# Shaping a minibinder against a heme oxygenase

The target is a heme oxygenase from Bacteroidota, an enzyme that opens heme to make biliverdin.

Target sequence: MLSEELKSKTATNHQQLEKKMIYSIRMMRDANDYASLLQLFYSYFGGLEHLIKLHINTDILPDYAKRRKADQLASDLLALSAPVPSLAEAEYLPEITNDAQALGATYVIEGSTLGGQIIKKILGKQLGIDDDRVISFFNGYGENTNSMWDNFKNAIDKNSDIETYETVIAAANETFQKLSEWFDIHYEFIK

Starting binder, 65 residues: MSEKLEELAEILRQDDEEAFKKFRSLLMEALDDEDDDGFLDDLWEVLDEDEEIFDRFVKNFTRFF

The predicted pose of the binder on its target:
């Protein structure tokens, strides 16, 4: 099953990204630092979405239009009275030139919804941030977050051709790697 | 070190399937505890000082999701 191979074959790059995200969260001191984290995600995921929408195959993922978009990050930033940044340039993003690559990148975006409940609790405890208007991105699909993830996995397992598996996995890995590098770039600018 | 942080660290040292199932519940419960204001600071300190525990924390975090 593609979803099982994605999980096992992207695990190393996923863990490398999570280490950097945990470090960034540890270093957050106030709402301005939180806004910087949202700006990091907006620039990267927003740029990624522009590439994905050009190539995503809705025969494989029929509910793509209902999936969480970077607009929620922009909404959260506006609620914080923080600026919405420009999108990341193509050199900082994975290669997405076909539907299999778009699907691999989408896997990373959709998987990011699952950690949001823990992040929300950390924001509340560490920074006193509990306003639903500024944490909507990390809220994911709310109570539907697990079912949306299960539906995503079932769709790609049912509808994807085995010949595309390597390309989907490589694109997911590159998406994790480029986001990890994006953390390095953004963290240096914050210093 | 809080009692919940010691329990979390012990769970992470075990590195088995039963310990994994407890990881989410314990972490979420500790983060919700209004009477343990120092838990998160102590957690960050433990993760900075113990690379093996940090790696297992990250592994459990990503396996959970």
């Amino acid at each position: 099953m593609l979803s099982e191979e994605l999980k096992s074959k992207t695990a190393t790059n996923h863990q490398q990204l999570e280490k950097k995200m945990i470090y960034s969260i540890r270093m957050m001191r106030d709402a301005n630092d939180y806004a910087s984290l949202l700006q990091l995600f907006y620039s990267y995921f927003g740029g990624l979405e522009h590439l994905i929408k050009l190539h995503i195959n809705t025969d494989i993922l029929p509910d793509y239009a209902k999936r969480r978009k970077a607009d929620q990050l922009a909404s959260d930033l506006l609620a914080l009275s923080a600026p919405v940044p420009s999108l990341a340039e193509a050199e900082y993003l994975p290669e997405i030139t076909n539907d299999a690559q778009a699907l691999g990148a989408t896997y990373v975006i959709e998987g990011s919804t699952l950690g949001g409940q823990i992040i929300k609790k950390i924001l509340g405890k560490q920074l006193g941030i509990d306003d639903d208007r500024v944490i909507s991105f990390f809220n994911g699909y709310g109570e539907n977050t697990n079912s949306m993830w299960d539906n995503f996995k079932n769709a790609i397992d049912k509808n994807s051709d085995i010949e595309t598996y390597e390309t989907v996995i490589a694109a997911a890995n590159e998406t994790f790697q480029k986001l990890s590098e994006w953390f390095d770039i953004h963290y240096e600018f914050i210093k | 070190m809080s009692e919940k942080l010691e329990e979390l660290a012990e769970i992470l040292r075990q590195d088995d399937e039963e310990a994994f199932k407890k990881f989410r519940s314990l972490l979420m419960e500790a983060l919700d505890d209004e009477d343990d204001d120092g838990f998160l600071d102590d957690l960050w300190e433990v993760l900075d000082e113990d690379e093996e525990i940090f790696d297992r924390f990250v592994k459990n975090f990503t396996r959970f999701f």

The site is helical. Target I22, I118 and I122 provide a hydrophobic surface, bordered by polar side chains such as Q15, K19, R26, K121, K125 and Q126. The binder meets it with helices 2, 3 and 4 and adjoining loops.

Every structure and outcome here is computed, with no affinity measured. Each trial changes the binder and is compared with the current lead, initially the starting design.

## 1. What does L31V + D32E + V58K + F65K do?

Predicted binding is weaker, so the starting design stays. Binder L31 and D32 had met target K121, V58 lay against target E18 and K19, and F65 covered target I118. The variant has no reliable placement, leaving the cause open.

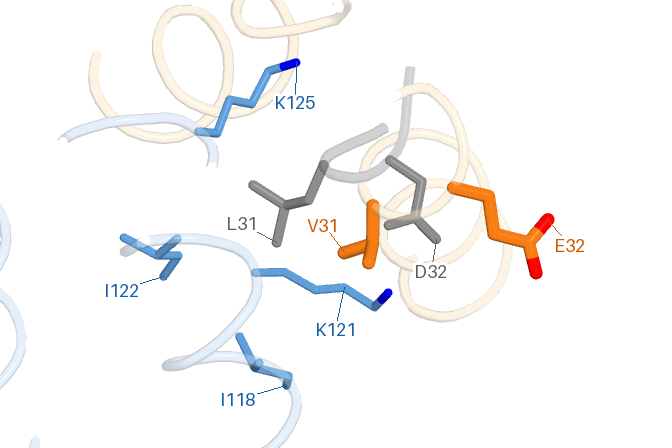
L31V + D32E, laid onto the earlier pose near target I118, K121, I122 and K125, with old side chains gray, new ones orange and target residues blue. Only one of the repeated predictions is pictured each time, with dashes for its possible hydrogen bonds; the text follows the consensus of the predictions, so the two can differ.

## 2. How does W44F, in helix 3, compare?

It scores below the current lead. The tryptophan rests against target R26 and I122 and hydrogen-bonds to Q126, whereas phenylalanine keeps only R26. Its smaller ring has no NH to donate, which plausibly explains the loss.

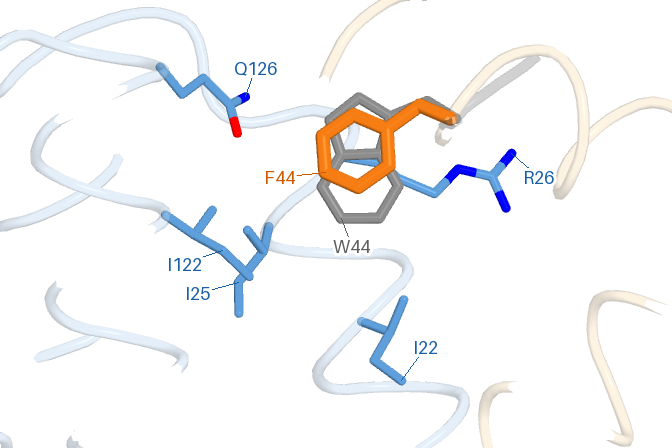
W44F beside target R26, I122 and Q126.

## 3. What follows from L31F + V58P + T62N?

Predicted binding is far weaker, and no dependable pose emerges. Binder L31 had contacted target K121 and I122, while V58 and T62 lay along target Q15 and E18. Proline may disrupt helix 4, but its effect is not isolated.

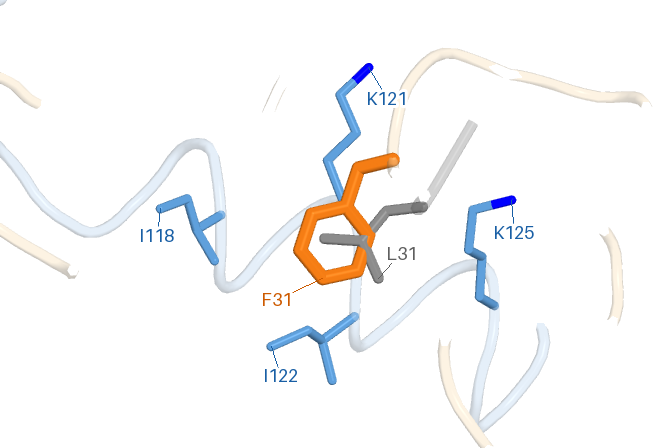
L31F near target I118, K121, I122 and K125.

## 4. Where does L40V + D48E + R63A land?

It scores above the current lead and replaces it. In helix 3, V40 keeps leucine's contacts with target I122, K125 and Q126, while E48 gives up a salt bridge to target R26. Position 63 only grazes target K7 either way, and binder F54 gains target Y23. These contacts do not clearly explain the improvement.

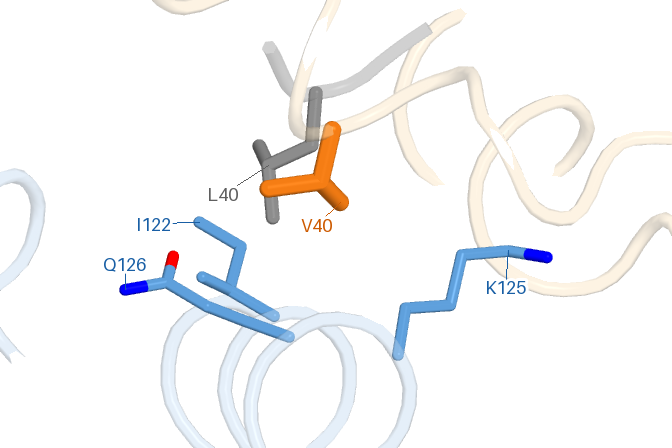
L40V against target I122, K125 and Q126.

## 5. How does M28E + V58Y + K59N fare?

The calculation disfavors it. In helix 4, Y58 keeps valine's partners and N59 gains a hydrogen bond to target Q15. In helix 2, however, E28 loses methionine's contact with target K121, and binder F57 and F65 lose target I22 and L114, respectively. The new bond may not repay the lost packing.

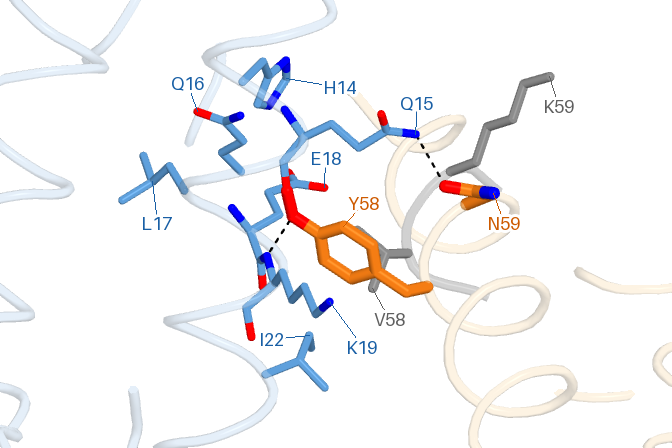
V58Y + K59N near target Q15, E18, K19 and I22.

## 6. What happens with F65Q at the C-terminus?

Predicted binding is stronger, and this becomes the current lead. Phenylalanine lay against target L114 and G115, its backbone bonded to W149. Glutamine keeps L114 and hydrogen-bonds to target H14 and the G111 backbone, while its own backbone bonds to target K7. This edge seems to suit an amide that can both donate and accept hydrogen bonds.

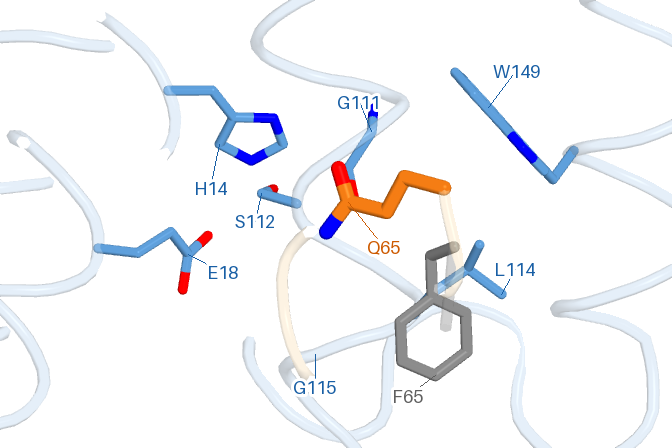
F65Q among target H14, G111, L114, G115 and W149.

## 7. What does W44F do in this background?

Predicted binding is again weaker. Phenylalanine holds target R26 and I122 this time, but loses I22 and the bond to Q126. That bond disappears in both solo tests, suggesting that the indole NH matters.

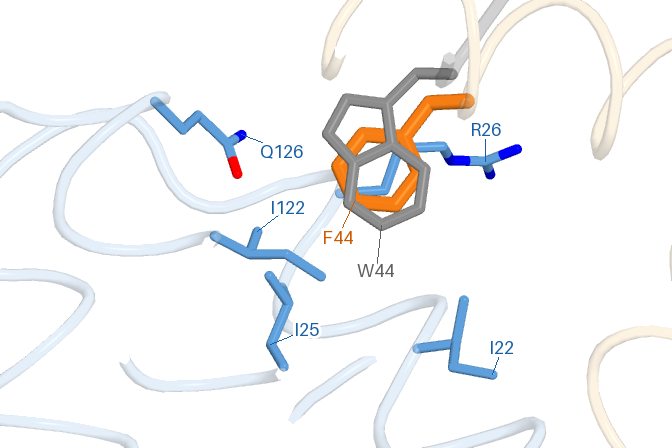
W44F near target I22, R26, I122 and Q126.

## 8. What comes of L27I + D32S + V40M?

It scores far below the current lead. Binder I27 still meets target I118, but S32 cannot form aspartate's salt bridge to target K121. M40 loses target Q126, and binder W44 loses target I122. Lost charge pairing and disturbed packing could both contribute.

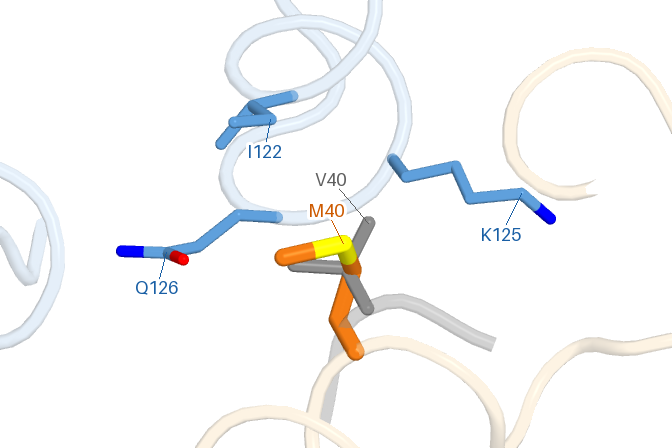
V40M beside target I122, K125 and Q126.

## 9. And D37P + W44F + V58I + F64Q?

This set is disfavored by the calculation. Binder I58 adds target Q15, Q64 settles against target L114, and loop position 37 still only brushes target K125. F44 loses target I122 and the Q126 bond. Since W44F is disfavored alone, it could mask useful companions.

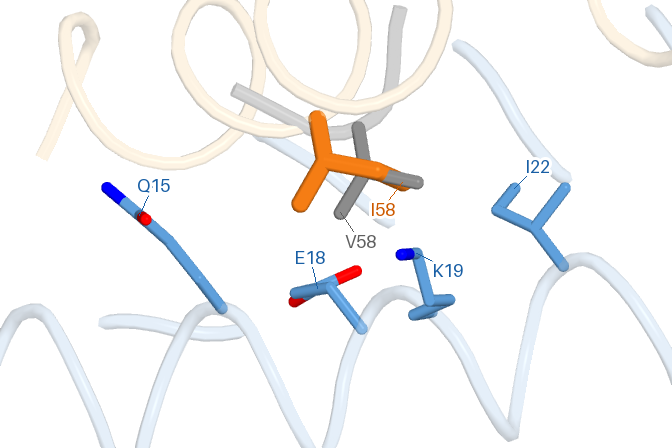
V58I near target Q15, E18, K19 and I22.

## 10. What is the effect of R24Q + L31M + E48L + V58F?

Predicted binding is much weaker, with no trustworthy pose to inspect. Binder R24 had bonded to the target L114 backbone, and L31, E48 and V58 had touched target I122, R26 and I22, respectively. No single change can be blamed.

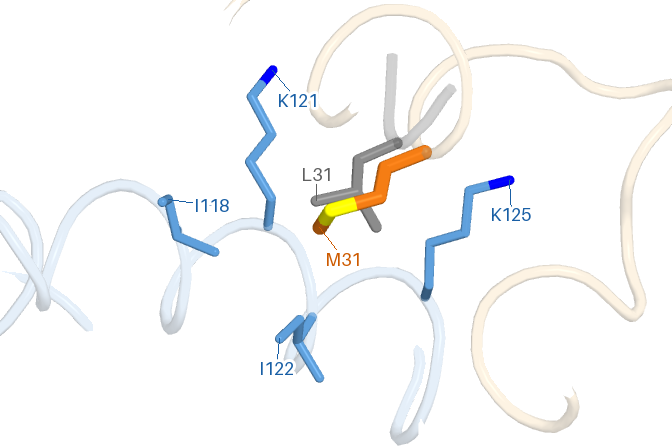
L31M near target I118, K121, I122 and K125.

## 11. How does D33E + A63F turn out?

It scores below the current lead. Loop residue E33 keeps its backbone bond to target K125. In helix 4, F63 trades a backbone bond to target K7 for a niche among target M21, S112, G115, I119 and F138. Meanwhile binder D36, W44 and T62 lose contacts, so accommodating the ring may unsettle the rest of the interface.

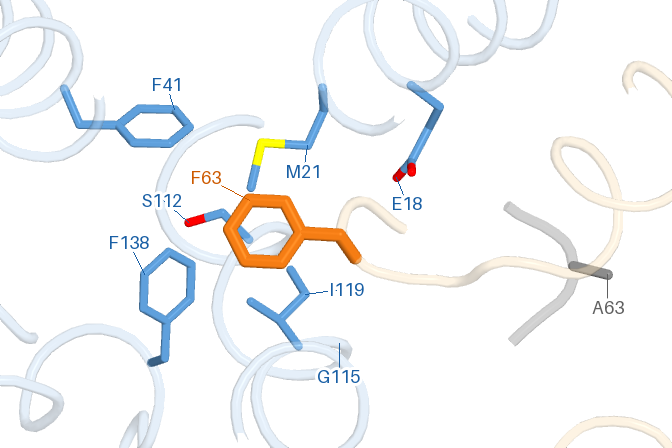
A63F near target M21, S112, G115, I119 and F138, with the old binder laid onto the new pose.

## 12. What about L47F + F54Y?

The calculation favors the pair, making it the current lead. In helix 3, F47 reaches target R26, where leucine had no lasting contact. In helix 4, Y54 keeps target K19 and I22, adds R26, and hydrogen-bonds to the target backbone at K19 and Y23. Aromatic rings stack well against arginine, and the hydroxyl offers a polar anchor, so either change may help.

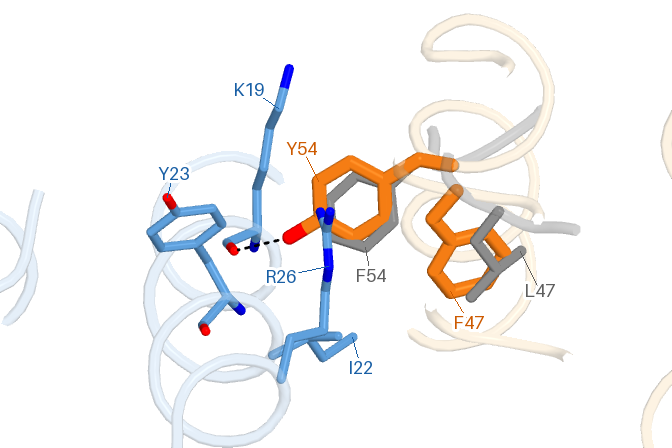
L47F + F54Y beside target K19, I22, Y23 and R26.

## 13. What does E51W + F61I do in helix 4?

Predicted binding is weaker. W51 gives up a salt bridge to target K19 and finds no stable partner. Binder F61 had spread across target E18, M21, I22, G115, I118 and I119, of which isoleucine reaches only I22 and I118. It probably underfills this space.

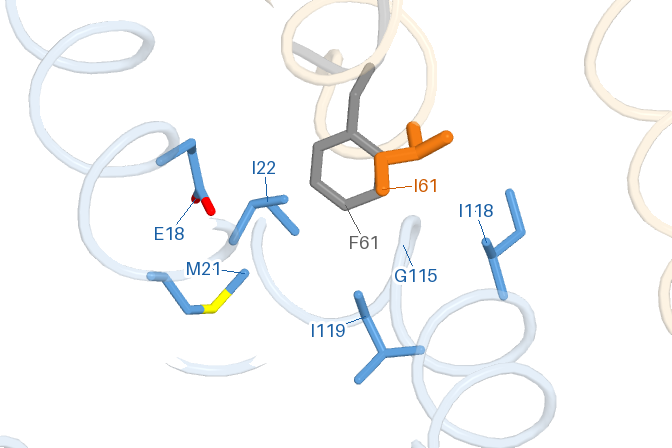
F61I among target E18, M21, I22, G115, I118 and I119.

## 14. Where does R24L + L31K + Y54N + F61L fall?

It scores far below the current lead. Binder L24 gains target I118, but K31 withdraws from target K121 and I122, perhaps repelled by the nearby lysines. N54 exchanges tyrosine's packing and backbone anchoring for a bond to target R26. L61, like isoleucine, misses target M21, G115 and I119.

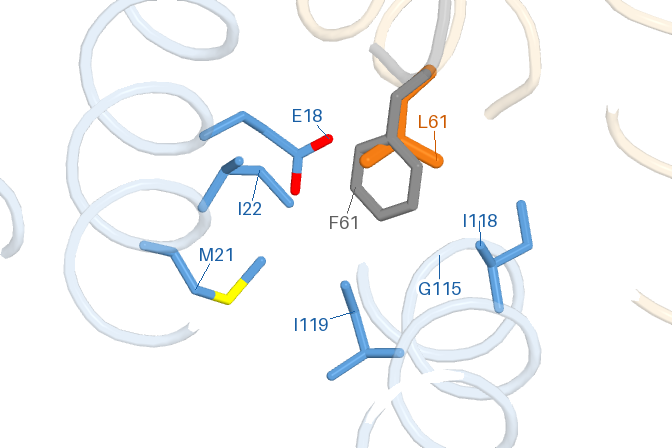
F61L among target E18, M21, I22, G115, I118 and I119.

## 15. What results from D33N + D36P + K59M + A63R?

The calculation strongly disfavors it. Binder loop positions 33 and 36 both lose their backbone bonds to target K125, possibly because proline reshapes the loop or because its negative charge is reduced. M59 largely leaves target Q15, while R63 keeps the backbone bond to target K7.

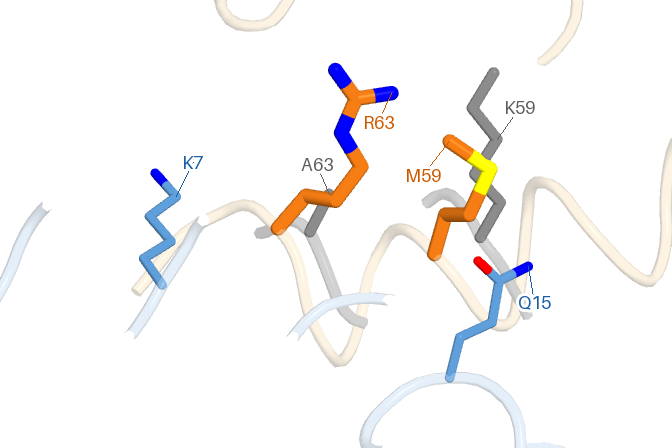
K59M + A63R near target K7 and Q15.

## 16. How does I11V + W44F + Y54F + V58I compare?

Predicted binding is weaker. Binder position 11, in helix 1, stays off the interface, and I58 adds target I22. F44 loses the bond to target Q126, and F54 loses those to the target K19 and Y23 backbone. Both rings have shed their hydrogen-bond donors, a likely cost.

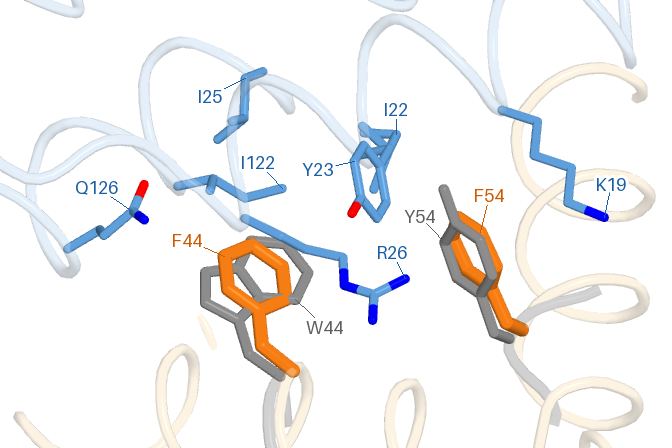
W44F + Y54F near target K19, I22, Y23, R26 and Q126.

## 17. What does A19G + M28T + D37P + V58I do?

It scores above the current lead and takes its place. Binder position 19 stays clear of the target, T28 keeps target K121, and P37 only skims target K125. The larger I58 adds target I22 as binder F57 loses it, and binder L31, F39 and Q65 gain contacts. Better filling at position 58 may help, though I58 also appears in disfavored sets containing W44F and is never tested alone.

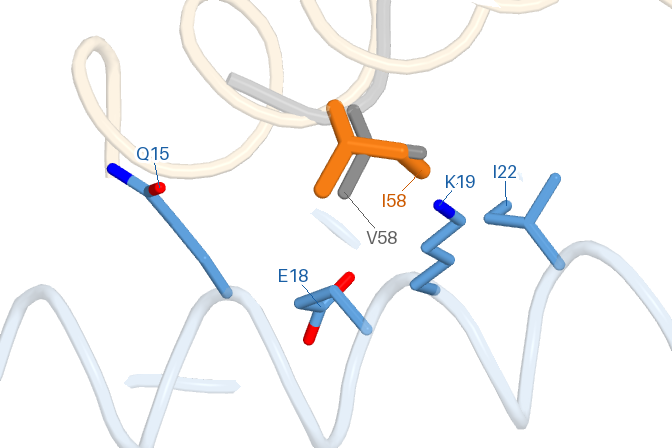
V58I against target Q15, E18, K19 and I22.

## What this target wants

The design from trial 17 is the best overall, with a confidently modelled interface and predicted binding far stronger than at the start. It carries A19G + M28T + D37P + L40V + L47F + D48E + F54Y + V58I + R63A + F65Q.

Final binder: MSEKLEELAEILRQDDEEGFKKFRSLLTEALDDEDDPGFVDDLWEVFEEDEEIYDRFIKNFTAFQ

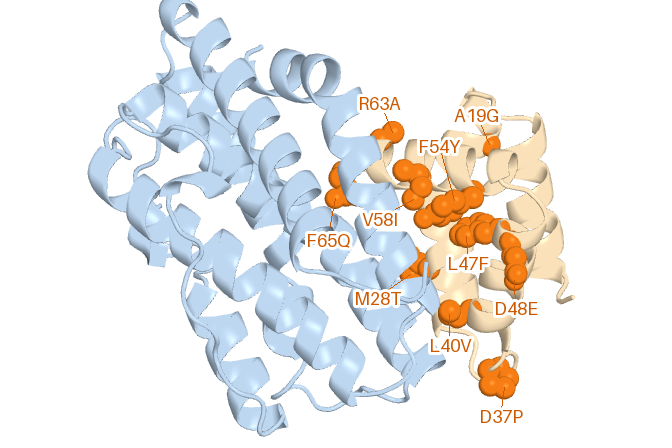
The final complex, with the target pale blue, the binder pale orange and side chains that differ from the start as orange spheres.

The predictions favor hydrophobic cover for target I22, I118 and I122, supplied by aliphatic binder residues L27, L31, V40 and I58 and the broad ring of F61. Toward the rim they favor rings that also hydrogen-bond, with binder W44 reaching target Q126 and Y54 the target backbone, alongside F47 against target R26.

The favored design answers target lysines with acids, binder D32 for K121 and E51 and D55 for K19, while the backbone of binder D33 and D36 holds target K125. At binder position 65 the calculation prefers glutamine to phenylalanine, although its hydrogen-bond partners vary between models.

The predictions argue most clearly against W44F. They also disfavor sets that replace binder L31, shrink F61, remove the charge at 32 or 51, put proline at 36 or 58, or enlarge A63, though each of those changes is tested only in combination.